Target, a putative restriction endonuclease domain-containing protein from Verrucomicrobiae: MTSILDDPQVRQAVFPLSVQFYHQAGEMGLLSEDVELLEGTLVKKISKSPLHEWIVGWLAERLSQILGVGWLVRKEGPLTLLHSEPEPDLAVVLGALDDYRAAHPTTASLVIEVAISTLELDRQKARIYAAAGVLEYWIVRPEVSSIEVYRALSGGDYSEQILVGGPATLASKAVPGFAISVAELFQR

Starting minibinder, 63 residues: RKKYDVKKLSDEELRAALIELAYEDIKSEFPDLDEERARKMAEEIYDENFIELAKLIREFWER

Folding the sequences together gives this model.
Amino acid sequence: MTSILDDPQVRQAVFPLSVQFYHQAGEMGLLSEDVELLEGTLVKKISKSPLHEWIVGWLAERLSQILGVGWLVRKEGPLTLLHSEPEPDLAVVLGALDDYRAAHPTTASLVIEVAISTLELDRQKARIYAAAGVLEYWIVRPEVSSIEVYRALSGGDYSEQILVGGPATLASKAVPGFAISVAELFQR
Amino acid sequence: RKKYDVKKLSDEELRAALIELAYEDIKSEFPDLDEERARKMAEEIYDENFIELAKLIREFWER
């Protein structure tokens, strides 16, 4: 009675938590709001410092000033991806609010994470966002007053990765018209 | 879908809930699989892999 399901490789194929499992467990009240699903693994989210929240708010305000009909800014809103459901600090998505009444976005034009104590995890998320078709990904790094920018999505990877700091103006390629003074963000 | 208060769940109730979720995933992935075998596989997945998940679920709610 050997079946494909007695094969350890098949059991490993169902071992990582699916997005379905994650949603159902959440609906049943088993999961706190302190977790997110990353590549089949529950990861506990870190408490957010005042500086983290200030930076997120500063960026969100500037995004709201330039985004019009057909665009949404989501703050800590989930993205439902193939094997993950991250809750990025900011995501800029196409569409209207009603488009996401029944389901979360499955991609974004721009994702921004503010990395105070989470830099290595946020760098690892780059492959998750790239595989989901996220056109541009920023990791804001207050400790070094700089922004890591991931761009030029090709074949599920970002082919451009740059660090922007000092007096530079950083303009998003994925969100036309969104540009910030890096010195102003970090109050330099 | 039924909502639990994790602080009031027994260990056996939590185990049963997690096994059911694993079973649903197995049936979604392998819809033609015999139900008894899918159930046994879900139980094996729990015993081998989800005991730590159950502990983490408890810990998430204790803090």
């Amino acid at each position: 009675m050997t079946s494909i399901l007695d094969d350890p490789q098949v059991r490993q194929a169902v071992f990582p938590l699916s997005v379905q499992f994650y949603h159902q467990a959440g609906e049943m009240g088993l999961l706190s709001e302190d977790v997110e699903l990353l590549e089949g693994t529950l990861v506990k989210k870190i408490s957010k410092s005042p500086l983290h929240e200030w930076i997120v708010g500063w960026l969100a305000e500037r995004l709201s000033q330039i985004l019009g009909v057909g665009w949404l800014v989501r703050k800590e809103g989930p993205l439902t991806l193939l094997h993950s459901e991250p809750e990025p600090d900011l995501a800029v998505v196409l569409g209207a609010l009603d488009d996401y009444r029944a389901a979360h976005p499955t991609t974004a034009s721009l994702v921004i994470e503010v990395a105070i104590s989470t830099l290595e995890l946020d760098r690892q998320k780059a492959r998750i966002y790239a595989a989901a078709g996220v056109l541009e990904y920023w990791i804001v790094r207050p400790e070094v007053s700089s922004i890591e920018v991931y761009r030029a999505l090709s074949g599920g990877d970002y082919s451009e990765q740059i660090l922007v700091g000092g007096p530079a103006t950083l303009a998003s390629k994925a969100v036309p018209g969104f540009a910030i003074s890096v010195a102003e963000l970090f109050q330099r | 879908r039924k909502k639990y208060d994790v602080k009031k769940l027994s260990d056996e109730e939590l185990r049963a809930a997690l096994i059911e979720l694993a079973y649903e995933d197995i049936k979604s992935e392998f819809p033609d699989l015999d139900e008894e075998r899918a159930r046994k596989m879900a139980e094996e997945i729990y015993d081998e892999n989800f005991i730590e998940l159950a502990k983490l679920i408890r810990e998430f709610w204790e803090r």

The target site centres on a helix bearing Gln20, Phe21, Gln24, Ala25 and Met28. Flanking loops supply Phe15, Leu17, Leu30 and Leu31, and strands add Val35 and Leu42, making the surface largely hydrophobic. All structures and binding changes here are computed predictions, not laboratory measurements. Every swap is made in the binder's parent sequence, the best design so far.

## Variant 1

Problem: What does Lys3Arg do in the binder's opening loop?

Solution: It is predicted to bind better and is kept. Lysine touches target Met28; arginine also reaches Gly29 and hydrogen-bonds to the backbone of Gly26 and Glu27. Covering more of this helix end probably helps.

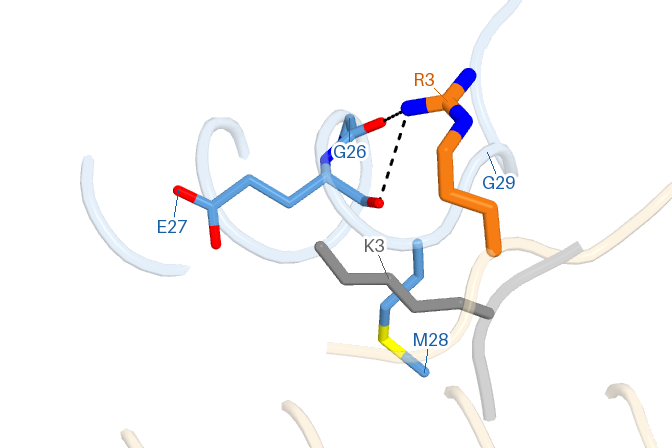
Lys3Arg, old side chain gray and new orange, with target Gly26, Glu27, Met28 and Gly29 in blue. Throughout, dashed lines are the polar contacts of just the one model drawn; some don't hold up in repeat predictions, and the text doesn't count them.

## Variant 2

Problem: How does Phe60Met, late in the second helix, fare?

Solution: Predicted affinity is higher, and the swap carries forward. Phenylalanine meets target Val35, Leu42 and Lys44, whereas methionine meets Leu31, Ser32 and Val35, and binder Leu56 takes up target Leu42. A flexible chain may fit here more easily than a ring.

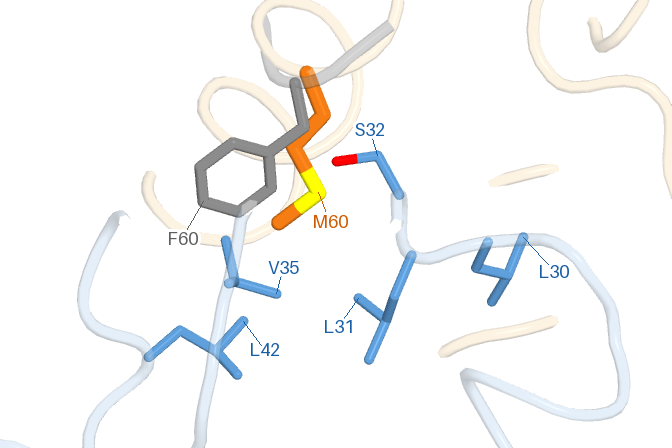
Phe60Met beside target Leu31, Ser32, Val35 and Leu42.

## Variant 3

Problem: What follows from combining Leu21Phe, Glu24Tyr, Met41Glu and Ile57Leu across both helices?

Solution: The variant is predicted to bind far worse and is dropped. In the parent sequence, Leu21 nestles against the target helix, while Glu24 hydrogen-bonds to target Gln24, Met41 touches target Leu5 and Ile57 touches target Leu30. The variant cannot be placed reliably, and no single swap can be blamed.

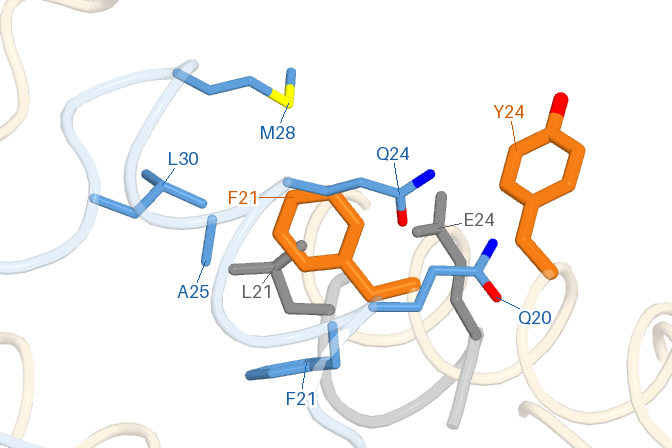
Leu21Phe and Glu24Tyr with target Phe21, Gln24, Ala25 and Met28.

## Variant 4

Problem: How does a branched side chain, Met60Leu, compare?

Solution: Predicted affinity is far lower, so methionine stays. Leucine keeps target Val35 but trades Leu31 and Ser32 for Lys44. Losing touch with that loop may explain the cost.

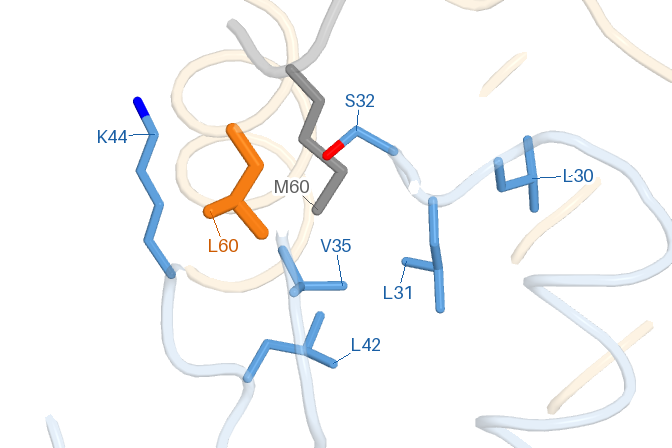
Met60Leu with target Leu31, Ser32, Val35 and Lys44.

## Variant 5

Problem: What about Leu21Trp, Phe30Leu, Ile45Tyr and Leu56Met together?

Solution: This set is predicted to bind far worse and is discarded. Beforehand, binder Leu21 meets the target helix, Ile45 meets target Phe15, Leu56 meets target Leu42, and Phe30 has no regular partner. Afterwards, no dependable complex emerges for comparison.

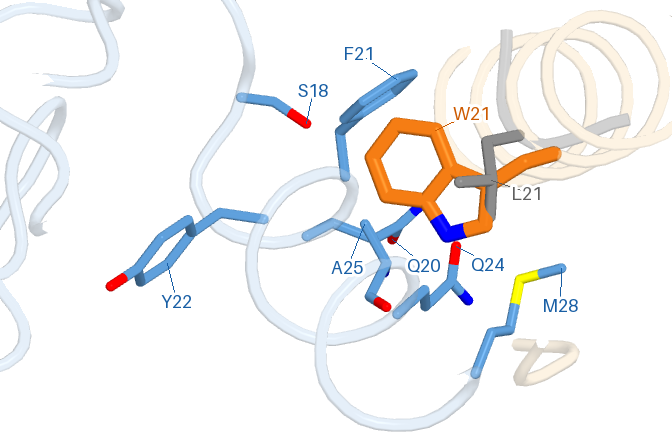
Leu21Trp overlaid on the parent's pose, with target Phe21, Gln24, Ala25 and Met28.

## Variant 6

Problem: What does Tyr4His do in the opening loop?

Solution: Predicted affinity is lower, and tyrosine remains. Tyrosine lies against target Met28 and Leu30 and shares a backbone hydrogen bond with Met28; histidine only grazes Glu33. Binder Arg1, Arg3 and Val6 lose contacts while Leu9, Leu14 and Leu18 gain some, suggesting that tyrosine positions the loop.

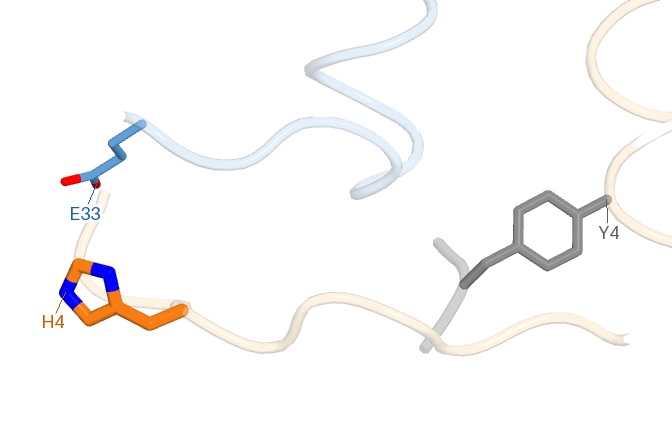
Tyr4His near target Glu33.

## Variant 7

Problem: How does Trp61His, near the binder's end, fare?

Solution: Predicted affinity is about the same, and the parent sequence stands. Histidine retains the hydrogen bond to target Leu30's backbone but gives up tryptophan's packing against Leu30, Leu31 and Ser32. Elsewhere, binder Arg1 gains a hydrogen bond to target Gln24, and binder Tyr4 loses target Leu30. The large ring seems dispensable.

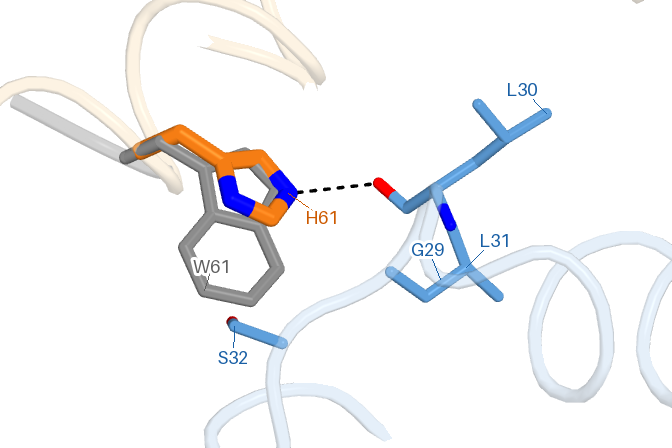
Trp61His beside target Gly29, Leu30, Leu31 and Ser32.

## Variant 8

Problem: What happens with Leu21Tyr alone, in the first helix?

Solution: It is predicted to bind far worse and is rejected. Leucine fits among target Phe21, Gln24, Ala25 and Met28, while tyrosine leaves the binder's placement uncertain. The space is probably too tight for its ring.

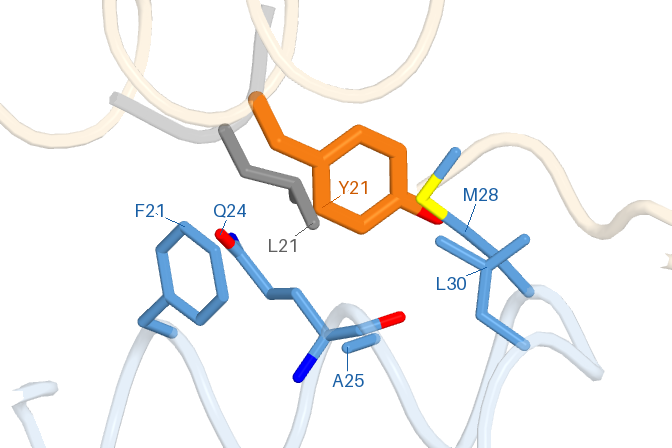
Leu21Tyr overlaid on the parent's pose, with target Phe21, Gln24, Ala25 and Met28.

## Variant 9

Problem: How do Arg1Leu, Leu18Ile, Asn49His and Trp61His fare together?

Solution: The variant is predicted to bind better and becomes the parent sequence. Binder Leu1 adds target Gln24 to arginine's Met28 contact, Ile18 stays marginal, His49 keeps target Phe15, and His61 keeps only its hydrogen bond. Binder Glu24, through a backbone contact, and Ser28 gain hydrogen bonds to target Gln20. These may contribute, but no individual swap can take the credit.

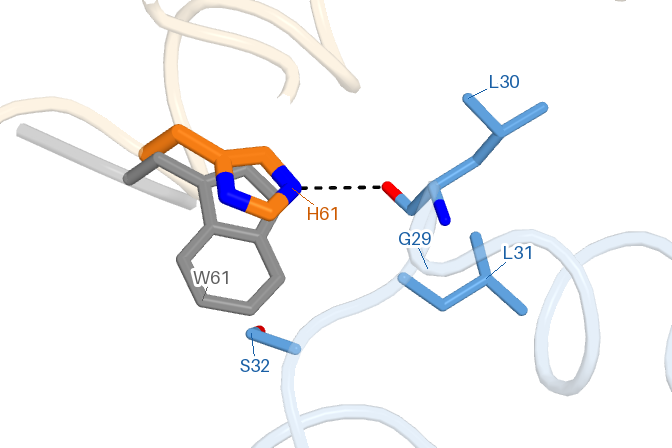
Trp61His with target Gly29, Leu30, Leu31 and Ser32.

## Variant 10

Problem: What does Met60Leu do in this parent sequence?

Solution: Predicted affinity is essentially unchanged, and methionine stays. Leucine loses target Ser32 but now holds Leu31 alongside Val35. Binder Glu59 gains a salt bridge to target Lys44, while binder Glu24 loses its bond to target Gln20. The retained loop contact or the salt bridge may explain the contrast with variant 4.

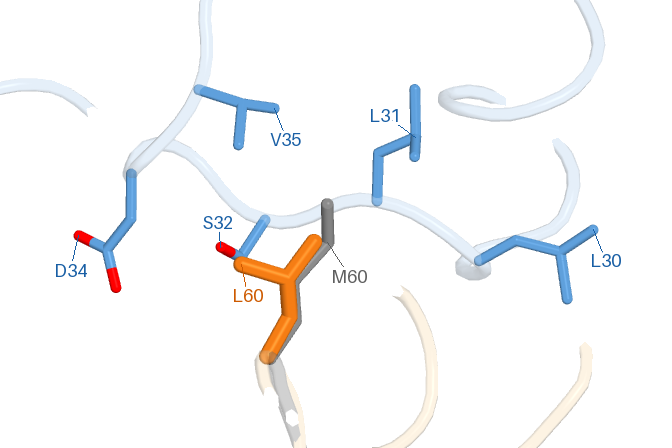
Met60Leu beside target Leu31, Ser32 and Val35.

## Variant 11

Problem: What comes of adding bulk to the first helix with Ala22Ile?

Solution: It is predicted to bind about as well and is not adopted. Both side chains merely brush target Phe21, although binder Ile18 now rests against that ring. Position 22 appears peripheral.

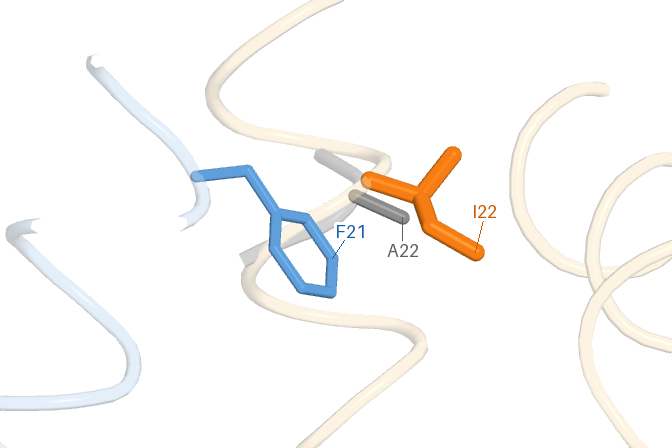
Ala22Ile near target Phe21.

## Variant 12

Problem: How does His49Phe, in the second helix, compare?

Solution: Predicted affinity holds level, so histidine remains. Either ring lies against target Phe15, as asparagine does, suggesting that this contact gains little from extra hydrophobicity.

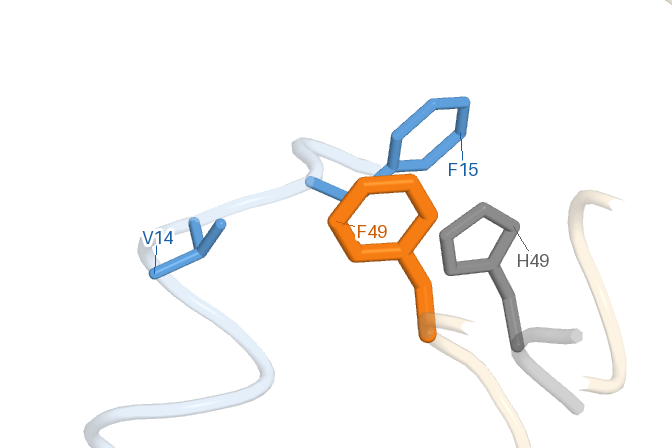
His49Phe with target Val14 and Phe15.

## Variant 13

Problem: What does Leu9Tyr do in the opening loop?

Solution: Predicted affinity is far lower, and leucine is retained. Leucine only skims target Leu30, and the variant has no trustworthy placement, so contacts do not explain the loss. Leucine might support the binder's own fold.

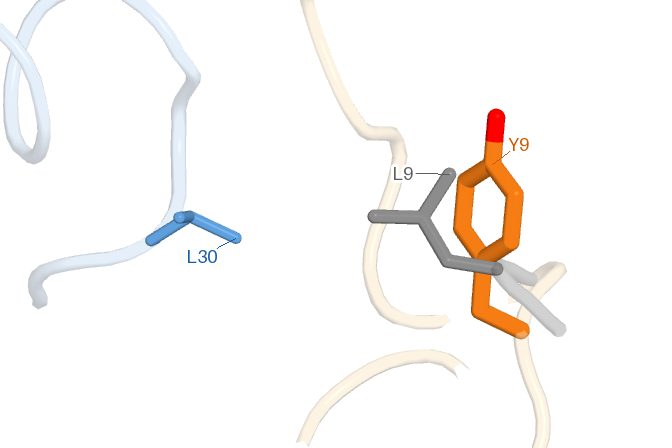
Leu9Tyr near target Leu30.

## Variant 14

Problem: What results from the helix swaps Ala22Ile, Glu44Arg, Phe50Tyr and Leu53Val?

Solution: The combination is predicted to bind worse and is set aside. Binder positions 22 and 44 still contribute little contact, and Tyr50 preserves phenylalanine's contacts with target Phe15, Leu17 and Phe21. Binder Leu53 presses against target Leu17 and Phe21, whereas the shorter valine scarcely reaches Leu17. That is a plausible cause, though untested alone.

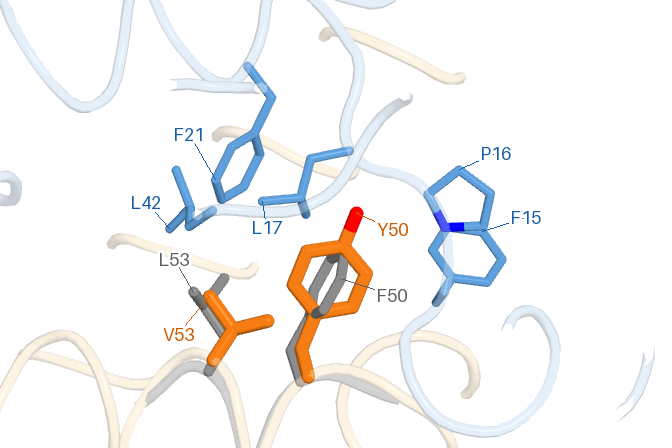
Phe50Tyr and Leu53Val with target Phe15, Leu17 and Phe21.

## Variant 15

Problem: How does Arg3Tyr, exchanging charge for a ring, fare?

Solution: Predicted affinity is similar, and arginine stays. Tyrosine loses the hydrogen bonds to target Gly26 and Glu27 but still covers Met28 and Gly29. Packing may therefore matter more here than those bonds.

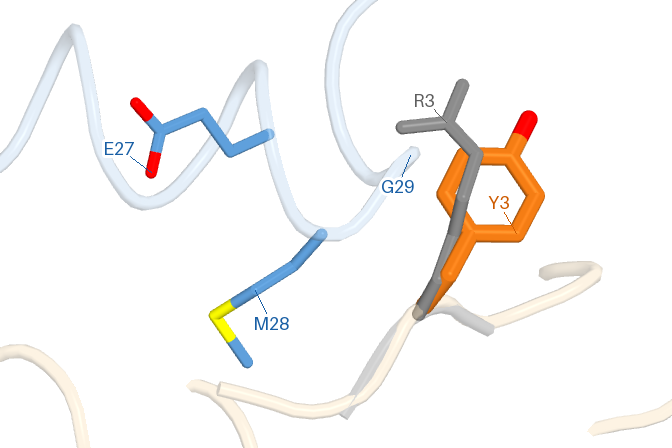
Arg3Tyr beside target Glu27, Met28 and Gly29.

## Variant 16

Problem: What about Arg3Asn, Leu21Asn, Asp25Tyr and His49Asn together?

Solution: This variant is predicted to bind far worse and is dropped. Its contacts cannot be assigned reliably. Asparagine puts a polar group in binder Leu21's hydrophobic seat, and tyrosine replaces the aspartate that hydrogen-bonds to target Ser18 and Gln20. Either could hurt, but the four effects are inseparable.

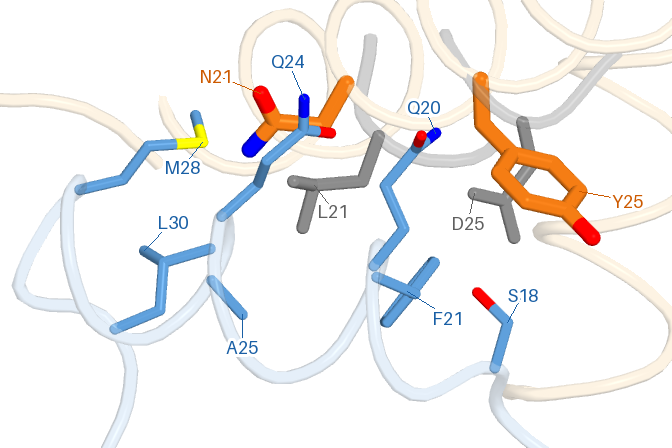
Leu21Asn and Asp25Tyr overlaid on the parent's pose, with target Ser18, Gln20, Phe21 and Met28.

## Variant 17

Problem: What does Leu21Trp do by itself?

Solution: Predicted affinity is far lower, so leucine stays. Its fit against the target helix gives way to a complex too uncertain to interpret. As with tyrosine, excess bulk is the likely reason.

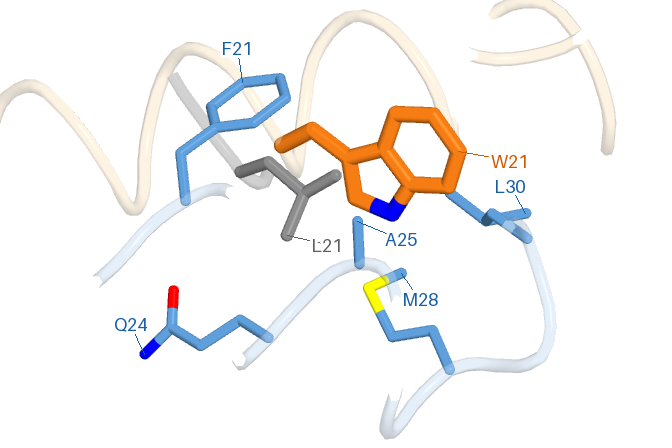
Leu21Trp overlaid on the parent's pose, with target Phe21, Gln24, Ala25 and Met28.

## What the predictions favor

The best design is variant 9, predicted to bind far better than the start. It carries Arg1Leu, Lys3Arg, Leu18Ile, Asn49His, Phe60Met and Trp61His.

Final sequence: LKRYDVKKLSDEELRAAIIELAYEDIKSEFPDLDEERARKMAEEIYDEHFIELAKLIREMHER

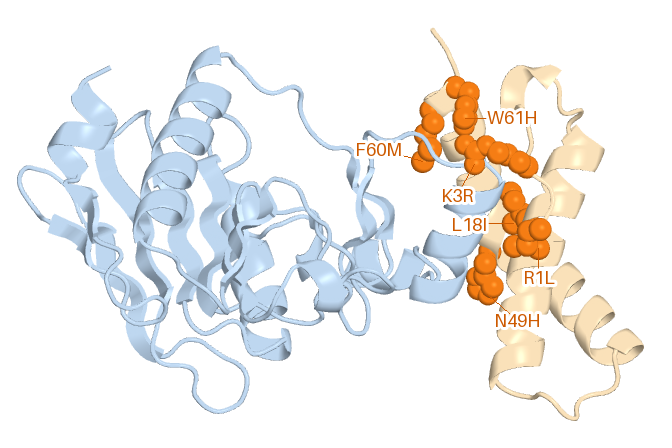
The final complex, target pale blue and binder pale orange, with changed side chains as orange spheres.

The predictions favor leucine at binder position 21, seated against the target helix, with binder Asp25 and Ser28 offering hydrogen bonds to target Gln20. Around target Met28, they favor tyrosine at binder position 4 and arginine or tyrosine at 3.

On the binder's second helix, hydrophobic Phe50 and Leu53 cover target Leu17 and Phe21. Methionine is the most consistent choice at binder position 60, reaching target Leu31, Ser32 and Val35. Binder position 49 accepts histidine or phenylalanine, and 61 accepts histidine or tryptophan, both able to donate a hydrogen bond.

The swaps to avoid are large aromatics at 21, tyrosine at 9 and histidine at 4. Shortening Leu53 or replacing Asp25 also looks risky, although that evidence comes only from combined swaps.